User: The target is a Roadblock/LAMTOR2 domain-containing protein: MQETLDALREIPHVISVEFLDKENNNTGLSFQQLSALLNKKSRLTLIGNEGCAVFFENKSSIFLVRTEANVNLGAIDLLIDSLKKRA

The starting nanobody, numbered sequentially, is: QVQLVESGGALVQPGGSLRLSCAASGFTVRNYYMRWYRQAPGKEREWVAGILAYTRSTSYEDSVKGRFTISRDDARNTVYLQMNSLKPEDTAVYYCAKIEVVGLFRFKYYWGQGTQVTVSS

Structure prediction before any mutation:
């Protein structure tokens, strides 16, 4: 749902919310690698010292939320879960 | 060459309003996450508001929600901060920042020189 994607973008310390292009996604991981890692899971969260990356699948598309380290991951998780309940 | 020039800072009374401008050159503001930060005397620089690349999605630090509005004029390559209901605790130097994504979750920040906002009776 567009409204939920917009809500993710409004969470403090979220830097981007984007649809991942199969050919050029600027992540260092191929679409195939990401799809395999997700493997029908709700999401994949990578946490580093400088930020976080949250990948999730919705209706065969992969989305990426990029954040600074001090983001509220729980708020992100709740919004992503709301997308899956509405599908 | 990336340049950010803030302007519009002034002395105002509590309850007053100001509009800050951040004129950008050397890049297109629409393509980057743009933020306002502020730094009060003796304090660390803190995030105030942000506007995401390509969209008009915005976010705000809790203490300024409902009072401040960040916006972007793509034709003028300028970012604004509309500040209403100003309080003495809003007194600070305000900085505009460009945020460039340089990795999966790595970011490079570019700063302006700042503009002084003073809220005092």
């Amino acid at each position: 749902m567009q409204e939920t994607l917009d809500a993710l973008r409004e969470i403090p310390h979220v830097i981007s919310v984007e649809f991942l292009d199969k050919e050029n996604n600027n992540t260092g991981l191929s679409f195939q690698q990401l799809s395999a890692l997700l493997n029908k899971k709700s999401r994949l969260t990578l946490i580093g010292n400088e930020g976080c990356a949250v990948f999730f699948e919705n209706k065969s598309s992969i989305f990426l939320v990029r954040t600074e380290a001090n983001v509220n991951l729980g708020a992100i998780d709740l919004l992503i879960d709301s997308l899956k309940k509405r599908a | 060459q990336v340049q950010l020039v803030e302007s519009g800072g002034a002395l105002v009374q509590p309850g007053g309003s100001l509009r800050l401008s951040c004129a950008a050159s050397g890049f297109t503001v629409r393509n980057y996450y743009m933020r306002w930060y502020r730094q009060a005397p003796g304090k660390e620089r803190e995030w105030v508001a942000g506007i995401l690349a390509y969209t008009r999605s915005t976010s705000y630090e809790d203490s300024v929600k409902g009072r401040f509005t960040i916006s972007r004029d793509d034709a003028r390559n300028t970012v604004y901060l509309q500040m209403n209901s100003l309080k003495p605790e809003d007194t600070a130097v305000y900085y505009c920042a460009k945020i460039e994504v340089v990795g999966l979750f790595r970011f490079k920040y570019y700063w302006g020189q700042g503009t002084q906002v003073t809220v005092s009776s």

Reply: Every structure and binding effect described here is a computational prediction, not a measurement.

User: How does the binder replacement F105->M compare with the start?

Reply: F105, in CDR3, lies against the target's L46, G48, G51, C52 and A53. The design outperforms the start in predicted affinity and becomes the baseline. M105 trades A53 for the target's I47, perhaps because a flexible chain follows this strand and loop better than a rigid ring.

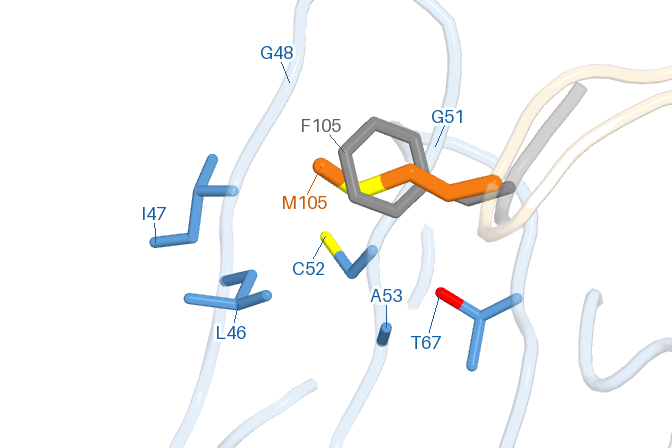
F105->M near target L46, I47 and C52, with the old side chain gray, the new one orange and target residues blue. Here and below, any dashes link polar atoms that lie close in one sampled model; some don't hold up in repeat predictions, and the text doesn't count them.

User: Does L104->I gain or lose affinity?

Reply: L104, in CDR3, touches the target's T27, A53, F55 and L64. The design loses predicted affinity. I104 keeps a backbone hydrogen bond to target R66 and reaches L29, but gives up A53 and L64, suggesting that branching nearer the backbone fits this hydrophobic patch less well.

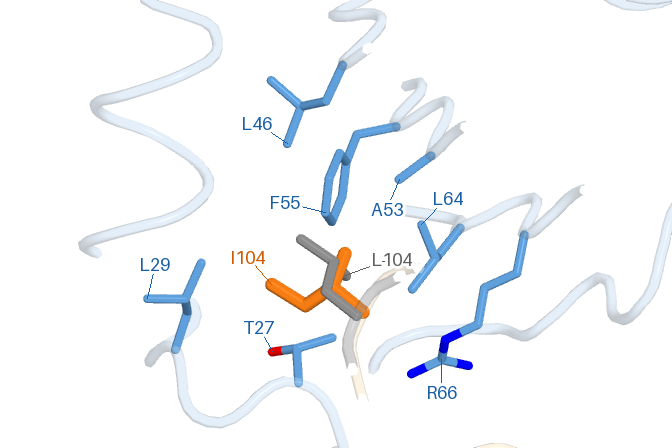
L104->I among target T27, L29, F55 and L64.

User: Briefly: R35->Q, G103->S and M105->L together?

Reply: R35, in CDR1, forms a salt bridge with target E68, G103 grazes target R66, and M105 covers the target's L46 patch. The combination impairs predicted binding. Q35 hardly reaches E68, S103 adds little, L105 covers less, and binder L104 loses its hydrogen bond. Any of these could contribute.

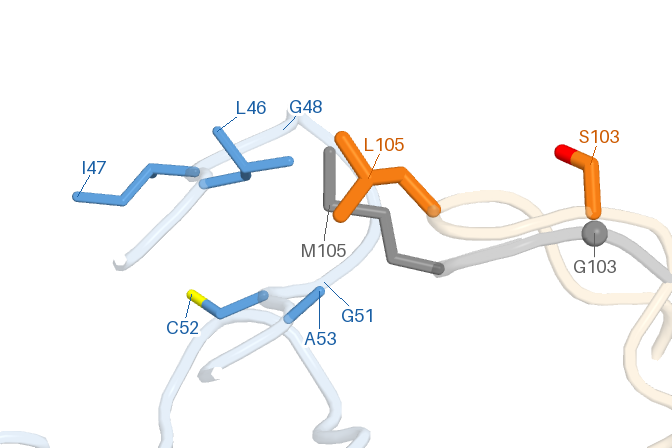
M105->L and G103->S, with target L46, C52 and A53.

User: How does F107->P change affinity?

Reply: F107, in CDR3, rests on the target's I15, R66 and T67. Predicted affinity drops sharply. No reliable bound arrangement emerges; proline removes the ring and constrains the backbone, which may distort the loop.

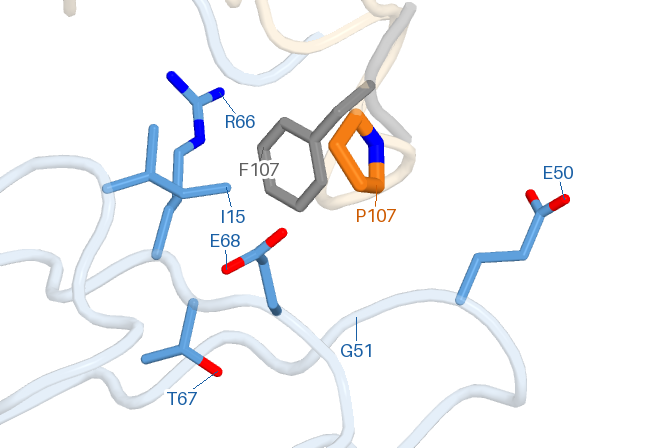
F107->P, with target I15, R66 and T67.

User: Which direction does binding move with T55->E, L104->Y and M105->Q?

Reply: T55, in CDR2, brushes target R9, while L104 and M105 cover largely nonpolar target surface. Predicted binding moves steeply downward, with no dependable pose. Adding polar groups against that surface may be costly, though the replacements cannot be separated.

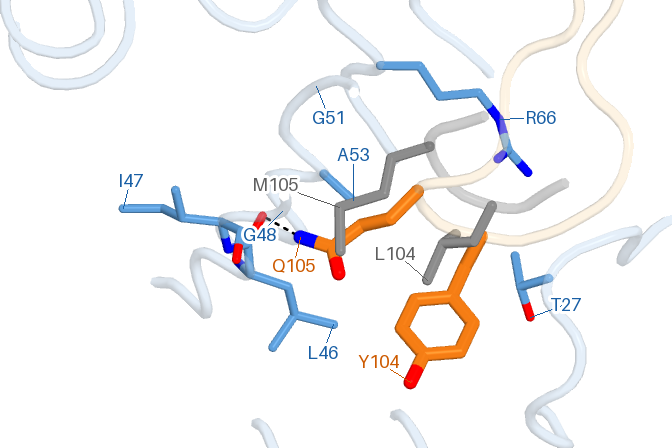
L104->Y and M105->Q, with target T27, L46 and A53.

User: Would L52->R, S57->Y and S59->R make it bind any differently?

Reply: In CDR2, L52 touches target R9 and I15, S57 touches R9, and S59 meets target E10. The design is predicted to bind more weakly. R59 gains a salt bridge with E10 and Y57 shifts to target D6, but R52 loses I15 and sits against R9. Like charges there may outweigh the new bridge.

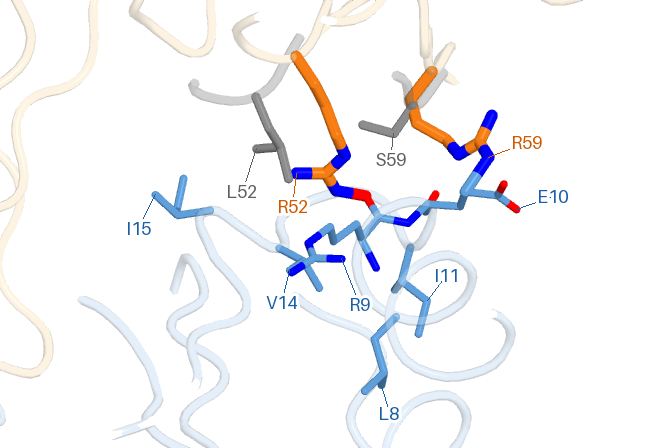
L52->R and S59->R near target R9, E10 and I15.

User: How does M105->L alone compare with the baseline?

Reply: M105 spans the target's L46, I47, G48, G51 and C52. The design falls short in predicted affinity. L105 touches only target G51, C52 and A53, and binder R106 loses its salt bridge with target E50. Since methionine also beats phenylalanine, flexible reach seems to matter beyond hydrophobicity.

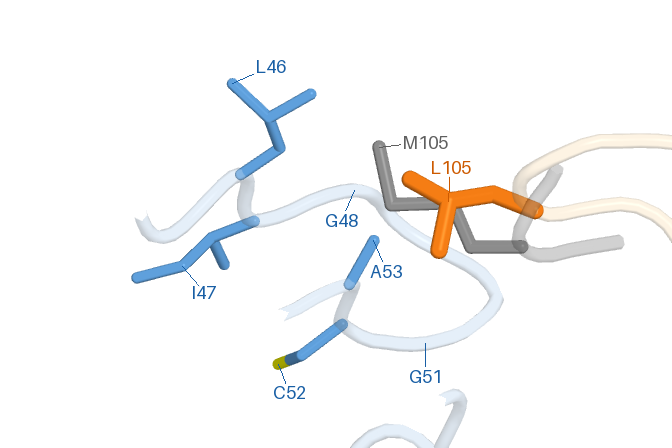
M105->L beside target L46, I47, G48 and C52.

User: Does Y33->D gain or lose affinity?

Reply: Y33, in CDR1, touches target I15 and S16 and hydrogen-bonds to the I15 backbone. Predicted affinity is about unchanged, so the baseline keeps Y33. D33 forms a salt bridge with target R9 while binder R35 exchanges its own for a backbone bond to I15, so gains and losses may cancel.

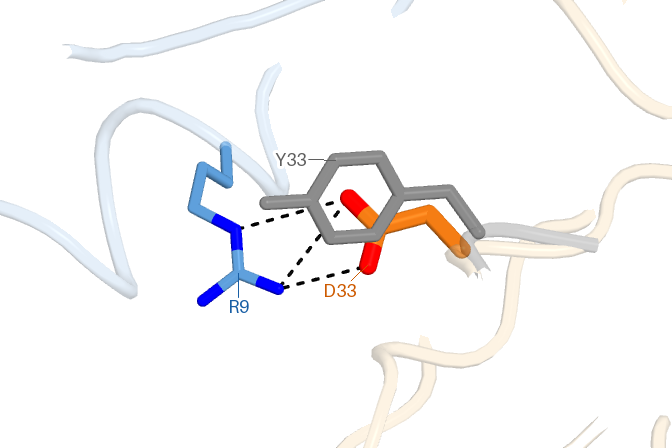
Y33->D near target R9, with the old binder laid onto the new pose.

User: Briefly: I99->L, G103->A and F107->L?

Reply: In CDR3, I99 and F107 share target I15, F107 also meets target R66 and T67, and G103 skims R66. The combination severely impairs predicted binding, leaving no trustworthy pose. Reshaping both contacts with I15 is a possible cause.

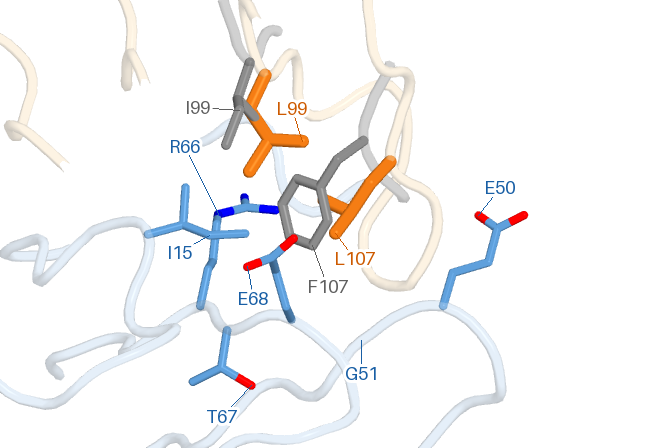
F107->L and I99->L, with target I15, R66 and T67.

User: How does R35->Q alone change affinity?

Reply: R35 pairs with target E68 and hydrogen-bonds to the target's V14 backbone. The replacement greatly lowers predicted affinity. Q35 manages only a neutral hydrogen bond to E68, suggesting that charge and reach matter. The contacts do not explain why the earlier combination containing Q35 suffers less.

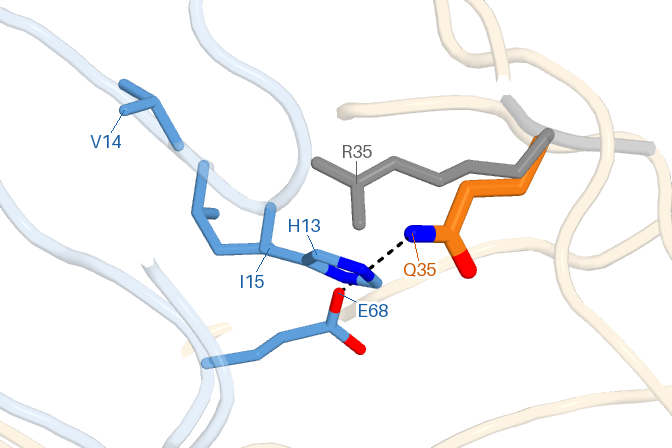
R35->Q near target V14 and E68.

User: Which direction does binding move with S59->L, F107->Y and Y109->Q?

Reply: S59 touches target E10, F107 sits on target I15, R66 and T67, and Y109 in CDR3 hydrogen-bonds to target E68. Predicted binding moves far downward, and no credible complex emerges. Every design altering F107 so far fares this way, which hints that its plain ring matters, although tyrosine's effect is not isolated.

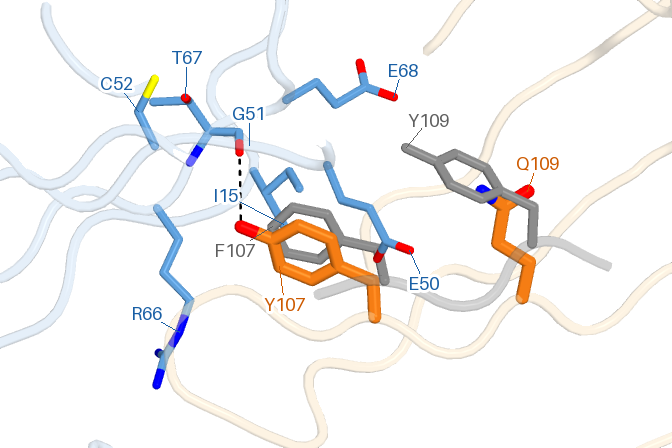
F107->Y and Y109->Q, with target I15, R66 and E68.

User: Would S57->V, S59->N and G103->A make it bind any differently?

Reply: S57 and S59 touch the target helix at R9 and E10, and G103 just reaches target R66. The design is predicted to bind more strongly and becomes the baseline. V57 spans target D6, R9 and E10, N59 hydrogen-bonds to the target backbone at R9 and I11, and A103 makes a backbone hydrogen bond with R66. Both loops may be better anchored, but this design alone cannot apportion credit.

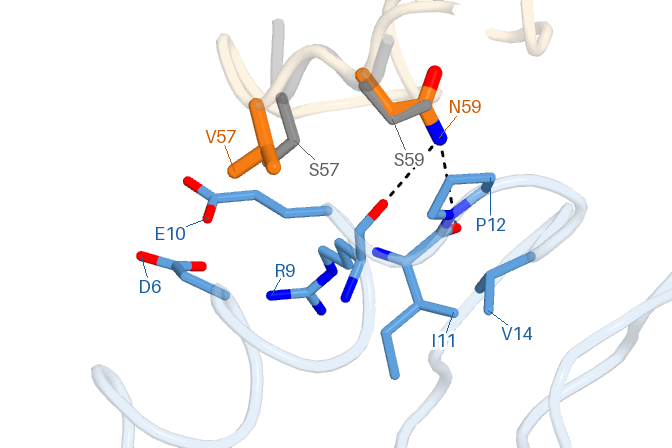
S59->N and S57->V beside target D6, R9, E10 and I11.

User: How does Y33->V compare with that baseline?

Reply: Y33 now simply leans on target I15. The design outperforms the baseline in predicted affinity and replaces it. V33 keeps that contact, and binder L52 also reaches I15. A compact nonpolar residue may let its neighbours settle closer, though the contacts offer only a thin explanation.

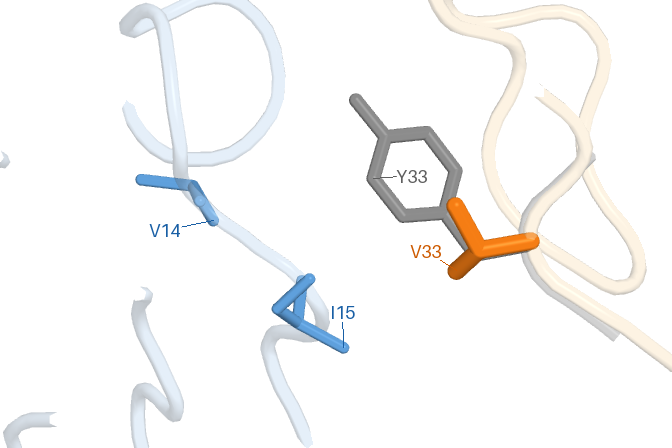
Y33->V beside target V14 and I15.

User: Does N59->S gain or lose affinity?

Reply: N59 bonds to the target backbone at R9 and I11 and touches E10. The design loses predicted affinity. S59 keeps only the E10 contact, and binder V57 loses target D6. This isolates a contribution from asparagine, whose amide probably reaches backbone groups that serine cannot.

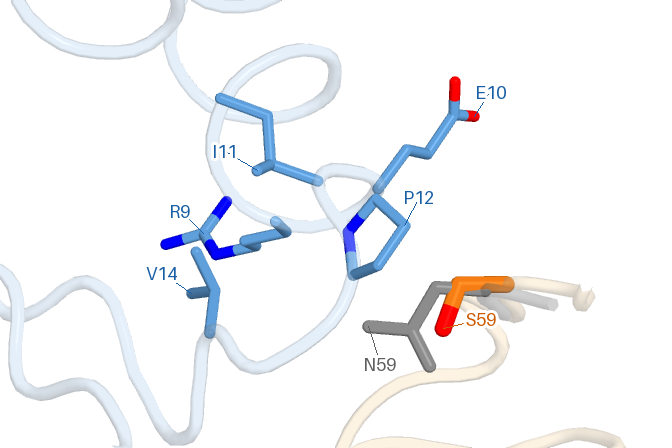
N59->S near target R9, E10 and I11.

User: Briefly: R35->N and binding?

Reply: R35 holds its salt bridge with target E68 in this baseline too. The replacement impairs predicted binding. N35 only grazes target I15 and E68, and a new hydrogen bond from binder Y37 to E68 apparently cannot make up for the missing charge.

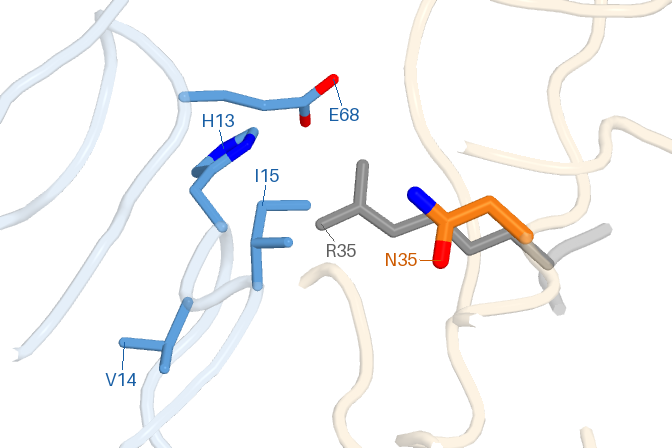
R35->N near target I15 and E68.

User: How does V101->I change affinity?

Reply: V101, in CDR3, lies against target R66. Predicted affinity stays about the same, so the baseline keeps valine. I101 also reaches target I15, but that residue is already well covered, which may be why the extra contact adds little.

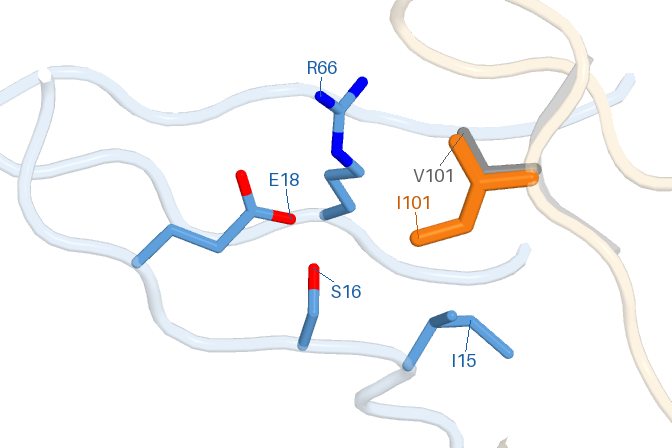
V101->I beside target I15 and R66.

User: Which design is best overall, and what does this target want from a binder?

Reply: The best carries Y33->V, S57->V, S59->N, G103->A and F105->M. Its predicted binding is far better than the start's, with moderate confidence in the modelled interface. Its sequence is: QVQLVESGGALVQPGGSLRLSCAASGFTVRNYVMRWYRQAPGKEREWVAGILAYTRVTNYEDSVKGRFTISRDDARNTVYLQMNSLKPEDTAVYYCAKIEVVALMRFKYYWGQGTQVTVSS

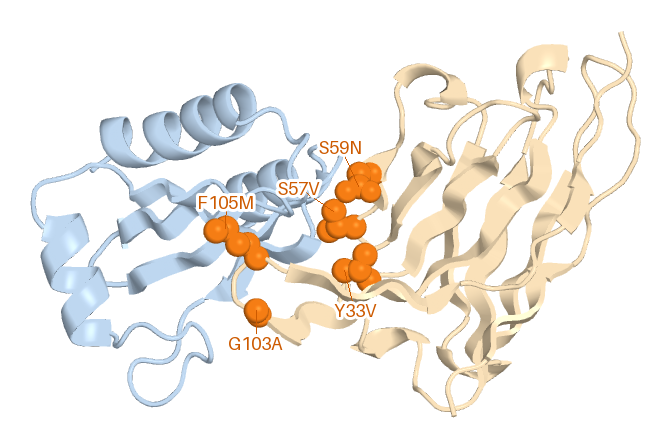
The final complex, with the target pale blue, the binder pale orange and side chains that differ from the start as orange spheres.

The predictions favor a hydrophobic CDR3 with particular shapes: leucine at 104 against target F55 and L64, flexible methionine at 105 near target L46 and C52, and phenylalanine at 107 across target I15, R66 and T67. They also favor two polar anchors, a positive arginine at binder position 35 for target E68 and asparagine at 59 for the target backbone. Compact valine suits binder position 33, and 101 accepts valine or isoleucine. The binder's V57 and A103 are supported only as part of a combination.

The predictions argue against neutral amides at binder position 35, serine at 59, isoleucine at 104, leucine at 105 and proline at 107. With less certainty, because these replacements come in groups, they also discourage other residues at 107, polar groups at 104 and 105, and a positive charge at 52 beside target R9.